User: The target is a cell division protein from Aminiphilus, possibly a single domain of it: MDERTYETLVLGTRLFIDLWSVKGFVPVNCEHPEDVRTVWSRLVEERVAFILVEEGWFERLPHPVKQRIHHMGRPVWVPFPDMKLRED

The starting antibody Fv, numbered sequentially along each chain (H: heavy, L: light, with target residues unprefixed), is: VH: QVQLVESGGGVVQPGRSLRLSCAASGFTFSDYGMHWVRQAPGKGLEWVAIIQPFDDSKYYADSVKGRFTISRDNSKNTLHLQMNSLRAEDTAIYYCARATVYSEDYKVSYFMGVWGQGTTVTVSS VL: QSVLTQPPSVSEAPRQRVTISCSGSSSNIGNYGVNWYQQFPGKAPKLLIYYNNRRASGVSDRFSGSKSGTSASLAISGLQSEDEAYYYCAAGGGNIFRTVFGGGTKLTVL

Computed backbone of the complex, before any changes:
Amino acid sequence: MDERTYETLVLGTRLFIDLWSVKGFVPVNCEHPEDVRTVWSRLVEERVAFILVEEGWFERLPHPVKQRIHHMGRPVWVPFPDMKLRED
Amino acid sequence: QVQLVESGGGVVQPGRSLRLSCAASGFTFSDYGMHWVRQAPGKGLEWVAIIQPFDDSKYYADSVKGRFTISRDNSKNTLHLQMNSLRAEDTAIYYCARATVYSEDYKVSYFMGVWGQGTTVTVSS
Amino acid sequence: QSVLTQPPSVSEAPRQRVTISCSGSSSNIGNYGVNWYQQFPGKAPKLLIYYNNRRASGVSDRFSGSKSGTSASLAISGLQSEDEAYYYCAAGGGNIFRTVFGGGTKLTVL
């Protein structure tokens, strides 16, 4: 009956999630990628369509997590460059 | 429909061991953390242990640390609690519960959104 | 005994409002979200409120939660005989992986 409202979550360092949360993305507080299992079930909820993730943070994810992500069709993880690369 | 069903309870003497199981269905078991919670006769709820997804990080209440082991078999959608060196005070109904994550407002917390119906363990001489 | 302190029992007349308190410390309620569980005799607990004031799916808006400092409160308005149960508060206990419970409060509807 109800239309689904799909979410885009945001993961990364505190600076990254603060900057992107103002655009309507939902921050997930997980500063250290090694702790991602703490929030994993939130990340894979059916309503989550995309995960916007800071590239450096994503690359530091534990290997089993990266393997799980590669085998999942959903959510779609979208890496974005490190925020410091955008300073000028 | 999400369902959790415990089994393996029984009557045992102090010092003995018992292994509990919790069969999960209706969700992707490997993506969720799982709890054990117990309730002694006529008493309140007491958290026992949690196991997280992936590398299966485990945390225990001080009252059971070193005696109980939480584990999971993701291929069979089953959670386990190995209880060694049982004491009379371990007598309780044991519930399994699915860990649910709240992650908004820059806060992360756990709560137990889905519970099984429990299995009874009695430790008596 | 229990880490969080709840009154052992509360009672109130039908259609009235009752409040159940839950008192803790900075190591639990002060730094972590508070959850409330309902348990009928012979049944498993059921989630009512998560993260201080959010109702679980299917829970009547007669139930509400709040948190202030190191204390939390569950309020039930429009009391019905079907609300007679035990109510437990819970929170993280020193870290988010550990859970501590209150001792439980028996609600009687007079």

Model: Every structure and binding outcome here is a computational prediction, not a measurement.

User: Which better describes H:P53R+H:F54L: a stronger binder than the starting baseline, or a weaker one?

Model: A far weaker one, as predicted. In CDR-H2, H:P53 grazes R37, while H:F54 rests against R37, W40, P64, V65 and R68. The variant cannot be placed reliably. An arginine beside R37 may be repelled, but the two substitutions are not separated.

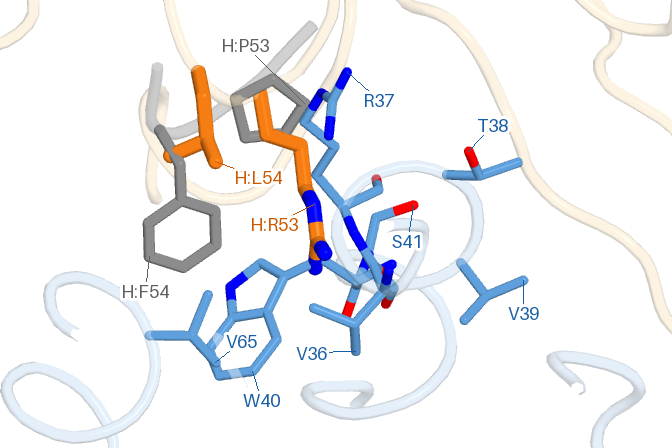
H:P53R+H:F54L laid onto the baseline pose near R37, W40 and V65, with old side chains gray, new ones orange and target residues blue. Here and below, any dashes link polar atoms that lie close in one sampled model; the text counts only contacts that most of the models share.

User: Does H:P53L+H:D55Y+H:Y110R strengthen binding?

Model: No, predicted binding gets much weaker, with no dependable pose. Besides replacing the proline, this removes the acid that pairs with R37 and the CDR-H3 tyrosine that covers T38 and hydrogen-bonds to its backbone. Any of these could matter.

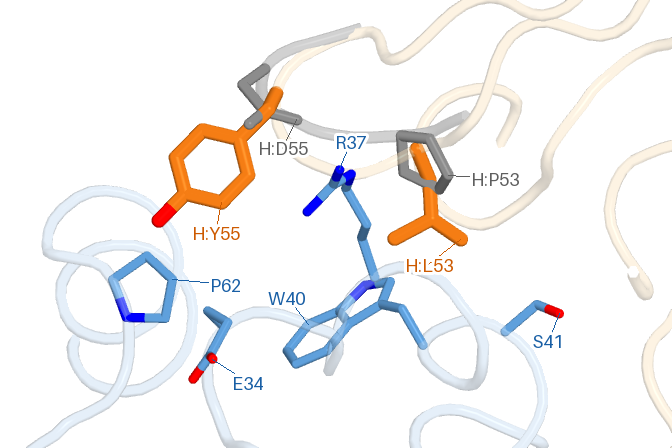
H:P53L+H:D55Y overlaid on the baseline pose near E34, R37 and W40.

User: How would H:F54Y+H:D55N change the interaction?

Model: It would weaken it greatly, the model predicts, and the pose becomes uncertain. Both substitutions look mild, but tyrosine brings a hydroxyl to the largely nonpolar patch around W40 and V65, and asparagine cannot form a salt bridge with R37.

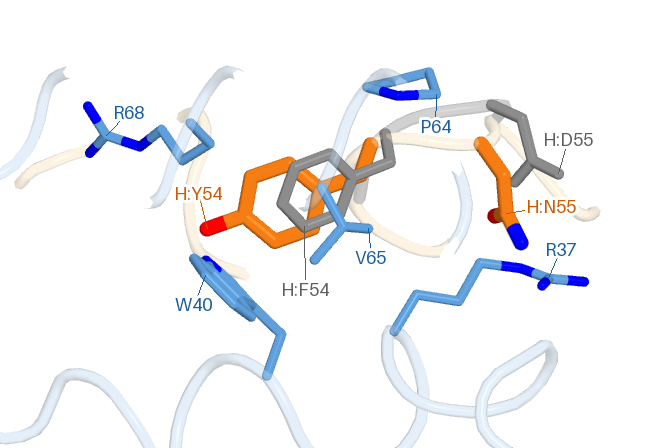
H:F54Y+H:D55N overlaid on the baseline pose near R37, W40 and V65.

User: Does H:S103R+L:I96F sacrifice binding strength?

Model: Yes, a great deal of predicted strength. H:S103 only brushes P27, V28, N29 and R42, and L:I96 leans on T38. Without a trustworthy pose, I can only infer that arginine is repelled by R42 or that phenylalanine crowds T38.

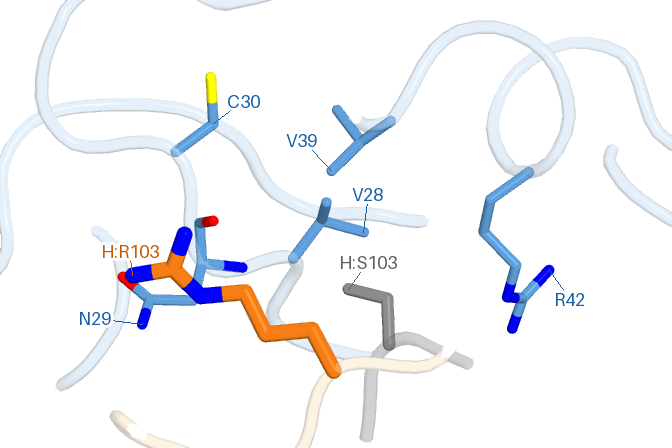
H:S103R overlaid on the baseline pose near V28, V39 and R42.

User: Is H:S30E+H:S103I better, worse or the same as the baseline?

Model: Better, by prediction. H:S30 in CDR-H1 has no lasting contact, whereas glutamate reaches R68 and forms a salt bridge. Isoleucine at H:103 settles against V28, V39 and R42, giving the valines a hydrophobic partner. H:P53 also gains W40, while H:V108 leaves N29. Either substitution could explain the gain, and both enter the baseline.

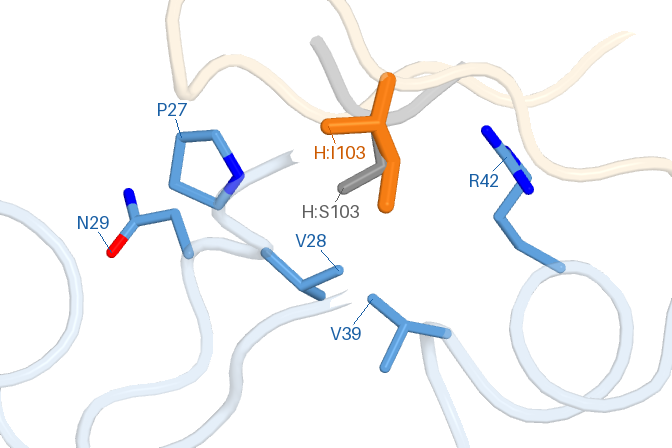
H:S103I beside V28, V39 and R42.

User: Is H:D105G+L:I29S a stronger or a weaker binder?

Model: A far stronger one in the prediction. H:D105 has no stable contact, but glycine there forms backbone-to-backbone hydrogen bonds with P27 and N29. Its flexibility plausibly lets CDR-H3 lie along that target strand. L:I96 gains contact with T38, while H:Y106 lets go of S21 and P27, and H:P53 of W40. L:29 stays off the target either way, so glycine is the likelier cause, though it is not tested alone. Both are carried forward.

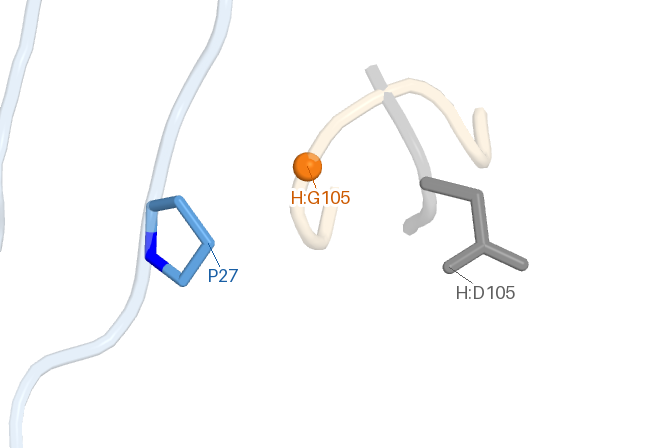
H:D105G near P27, with the previous binder laid onto the new pose.

User: Does H:Y106N+L:I96P+L:R98S strengthen binding?

Model: No, predicted binding stays about the same. H:Y106 lies against R14, I17 and N29 and hydrogen-bonds to D18; asparagine keeps only N29. Proline at L:96 loses T38, and L:98 makes no lasting contact with either residue. The lost contacts seem dispensable, and the baseline stays.

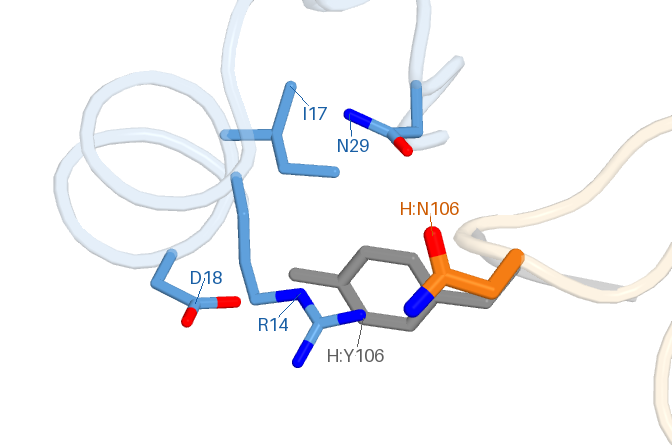
H:Y106N with R14, I17, D18 and N29.

User: How would H:D31N+H:Q52W+H:F54L change the interaction?

Model: It would strengthen it, according to the model. H:N31 keeps the hydrogen bond to W40 and the contact with W40 and V44, and trades the R68 salt bridge for a hydrogen bond. Tryptophan at H:52 spans R37 and T38, where glutamine reaches only R37. H:L54 gives up P64 but adds V36 and R37, keeping W40, V65 and R68.

Nearby, H:P53 regains W40, and H:Y59 and H:Y110 gain hydrogen bonds to R37 and T38. H:V101 slips off V39 and R42, and H:D55 keeps only its salt bridge. The helix around R37 seems better enclosed, though no single substitution can take the credit. All three join the baseline. Leucine evidently can suit H:54, which casts suspicion on H:P53R in the first design.

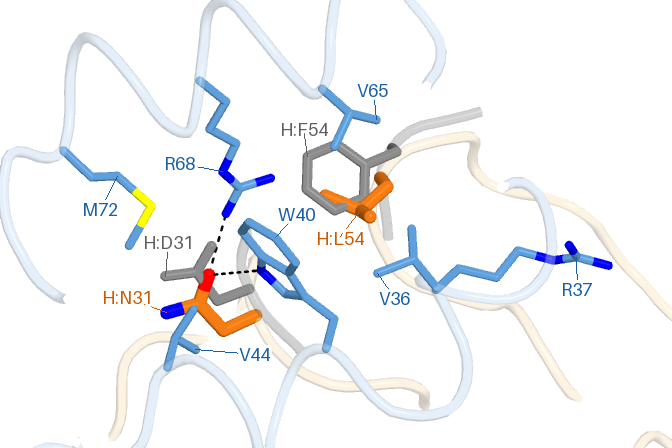
H:D31N+H:F54L beside V36, R37, W40, V44 and R68.

User: Does H:D55E+L:F97Y sacrifice binding strength?

Model: Yes, the predicted loss is large. Glutamate keeps the charge but loses the salt bridge, only skimming R37, P62 and P64. L:Y97 hydrogen-bonds to D35 instead of resting on R37 as phenylalanine does. H:Y59 also loses its bond to R37, and H:L54 leaves V36. The grip on R37 appears to depend on geometry as well as charge.

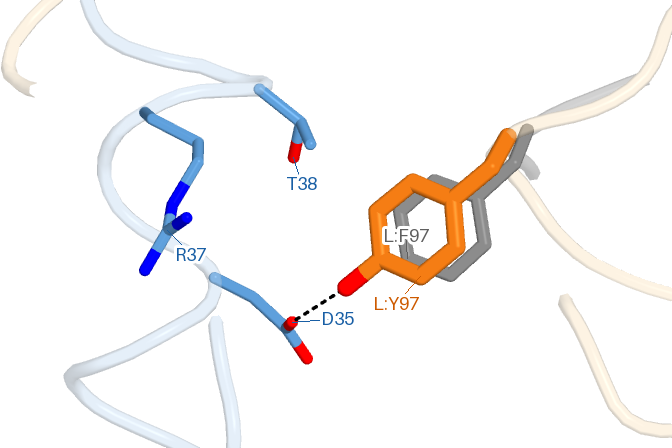
L:F97Y with D35, R37 and T38.

User: Is H:W52Q+H:L54S better, worse or the same?

Model: Far worse in the prediction, with no reliable placement. The tryptophan over R37 and T38 goes, and a small polar serine replaces the leucine among V36, W40 and V65. Earlier baselines dock with glutamine at H:52, so the serine is the stronger suspect.

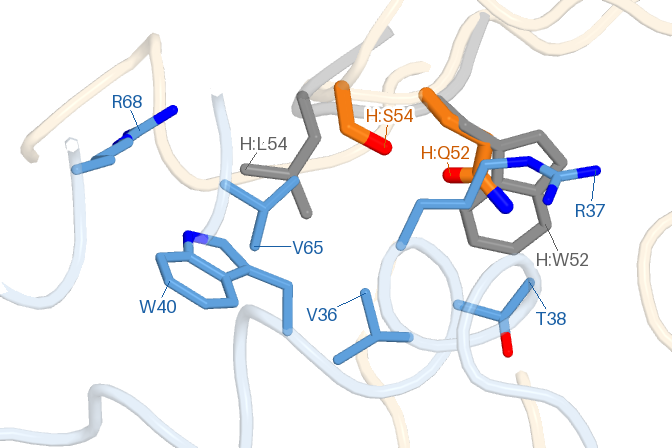
H:W52Q+H:L54S overlaid on the baseline pose near R37, T38 and W40.

User: Is H:N31W+H:Y59N+H:V101L a stronger or a weaker binder?

Model: A much weaker one, as modelled, and its pose is unresolved. Tryptophan probably cannot reproduce the bonds from H:N31 to W40 and R68, and asparagine at H:59 may fall short of R37. H:V101 only grazes the target, so the effect of leucine is unclear.

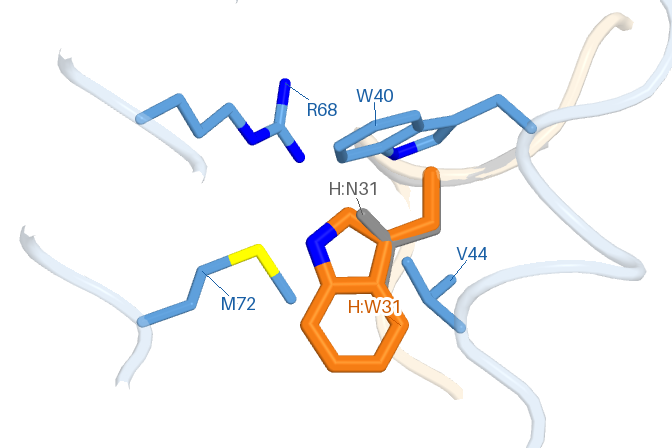
H:N31W overlaid on the baseline pose near W40, V44 and R68.

User: Does H:N31Q+H:Y106M+L:I96H strengthen binding?

Model: No, computed binding gets far weaker, without a credible pose. Methionine replaces the ring by R14 and I17, and histidine the isoleucine on T38. Both positions have tolerated other residues, so glutamine may be at fault, its extra carbon misplacing the amide that bonds to W40 and R68.

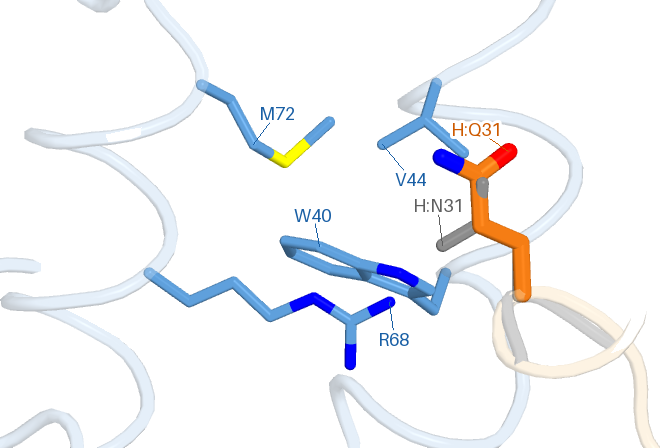
H:N31Q overlaid on the baseline pose near W40, V44 and R68.

User: How would H:W52P+H:L54K+H:Y110R change the interaction?

Model: It would weaken it sharply, by prediction, leaving no settled pose. Both aromatic residues on T38 disappear, proline may distort CDR-H2, and lysine puts a positive charge between R37 and R68. Their separate effects are unknown.

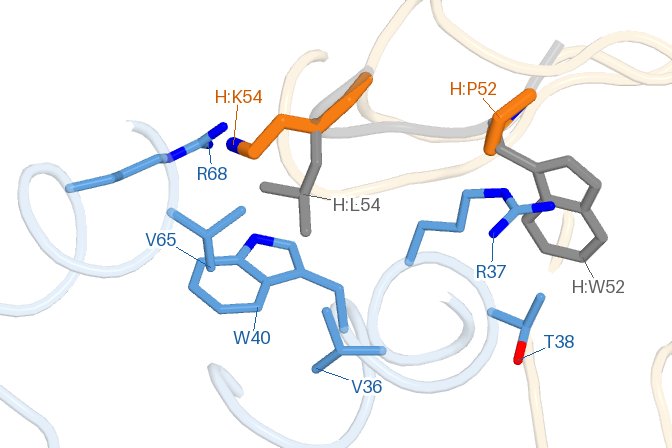
H:W52P+H:L54K overlaid on the baseline pose near R37, T38 and R68.

User: Does H:E30L+H:V101E sacrifice binding strength?

Model: Yes, predicted strength drops. Leucine still touches R68 but cannot form the salt bridge. H:E101 engages more than valine does, hydrogen-bonding to S41 and to the backbone of S41 and R42. However, H:G105 loses its bond to N29, and the H:Y110 bond shifts to the T38 backbone. The new bonds apparently do not repay the losses.

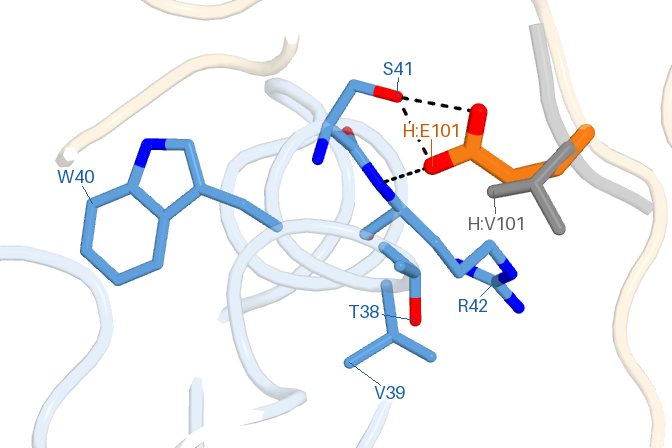
H:V101E beside S41 and R42.

User: Is H:I103Q+H:Y110D+L:F97S better, worse or the same?

Model: Far worse, the model predicts. Glutamine keeps V28 and bonds to the N29 backbone, but abandons V39 and R42. H:D110 and L:S97 lose hold of T38 and R37, respectively. H:G105 also loses N29, and H:Y106 leaves I17 and N29. Swapping three large side chains for polar ones seems to loosen the fit on both helix and strand.

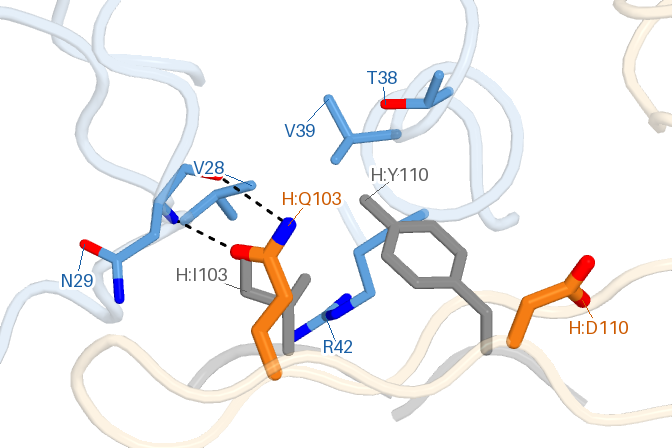
H:I103Q+H:Y110D with V28, N29, T38 and V39.

User: Is H:Y106K+L:F97I a stronger or a weaker binder?

Model: Neither; it is predicted to bind about equally. Lysine loses I17, D18 and N29 and sits against the like-charged R14, again suggesting that H:106 is forgiving. L:I97 contacts T38 instead of R37, while L:I96 leaves T38, so one isoleucine may stand in for the other. The baseline is unchanged.

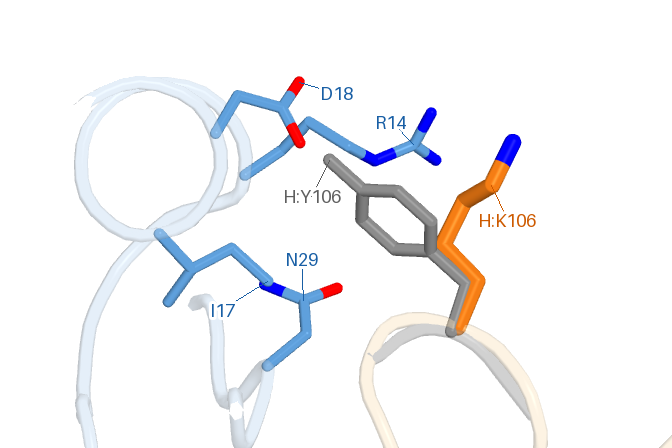
H:Y106K with R14, I17, D18 and N29.

User: Does H:N31F+H:S57Y+H:Y59D strengthen binding?

Model: No, predicted binding gets much weaker. Phenylalanine touches V44 and M72 but loses the bonds to W40 and R68, and H:E30 sits less snugly against R68. H:Y57 still touches R37 without serine's hydrogen bond, and H:D59 makes no lasting contact despite its complementary charge. The lost hydrogen bonds are a plausible cause.

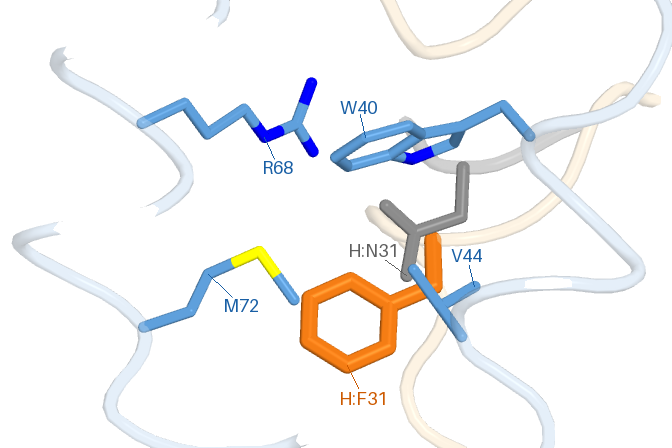
H:N31F with W40, V44, R68 and M72.

User: How would H:L54R+H:Y106S change the interaction?

Model: It would weaken it greatly in the prediction, and no convincing pose emerges. Serine removes the ring by R14 and I17, but H:106 has tolerated such losses. The likelier problem is arginine at H:54, bringing charge into a hydrophobic patch flanked by R37 and R68.

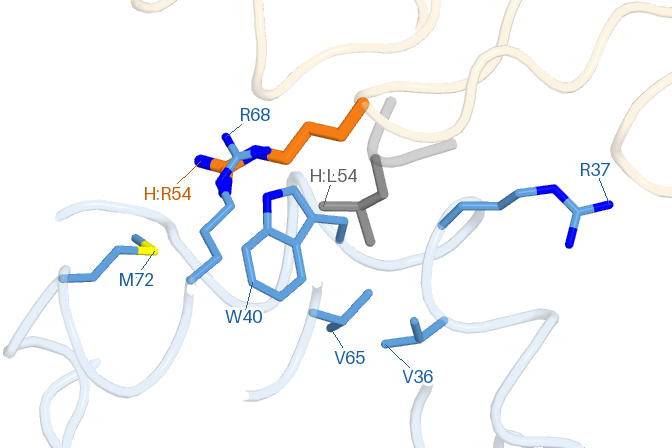
H:L54R overlaid on the baseline pose near R37, W40 and R68.

User: Which design is best overall, and what does this target want?

Model: The best carries H:S30E+H:D31N+H:Q52W+H:F54L+H:S103I+H:D105G+L:I29S. It is predicted to bind far better than the start, with a confidently modelled interface.

Its sequence is: VH: QVQLVESGGGVVQPGRSLRLSCAASGFTFENYGMHWVRQAPGKGLEWVAIIWPLDDSKYYADSVKGRFTISRDNSKNTLHLQMNSLRAEDTAIYYCARATVYIEGYKVSYFMGVWGQGTTVTVSS VL: QSVLTQPPSVSEAPRQRVTISCSGSSSNSGNYGVNWYQQFPGKAPKLLIYYNNRRASGVSDRFSGSKSGTSASLAISGLQSEDEAYYYCAAGGGNIFRTVFGGGTKLTVL

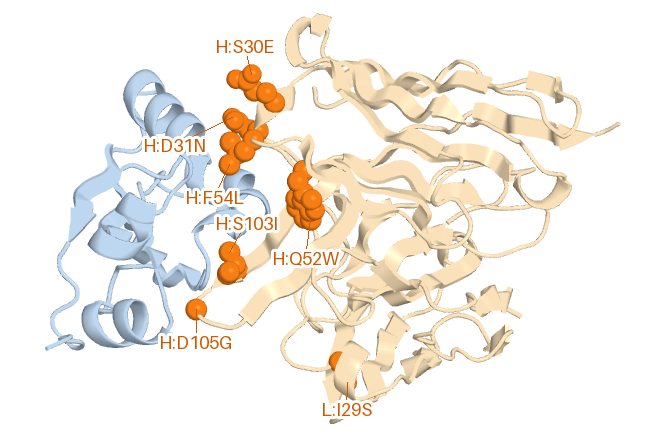
The final complex, with the target pale blue, the binder pale orange and side chains that differ from the start as orange spheres.

The predictions favor a close grip on the helix bearing R37, T38 and W40, though each position's role is inferred from combined substitutions. Around R37 and T38, they favor aspartate at H:55, hydrogen-bonding H:S57 and H:Y59, aromatic H:W52 and H:Y110, and a hydrophobic residue at L:97. Toward W40 and R68, they favor proline at H:53, leucine or phenylalanine at H:54, a short polar residue at H:31 and glutamate at H:30. By the strand, they favor isoleucine at H:103 against V28 and V39, and glycine at H:105 for backbone pairing. H:106 appears tolerant despite its contacts.

They disfavor positive charge near R37, R42 and R68, polar residues at H:54, larger side chains at H:31, and replacing H:Y110 or H:D55, even when the acid's charge is kept.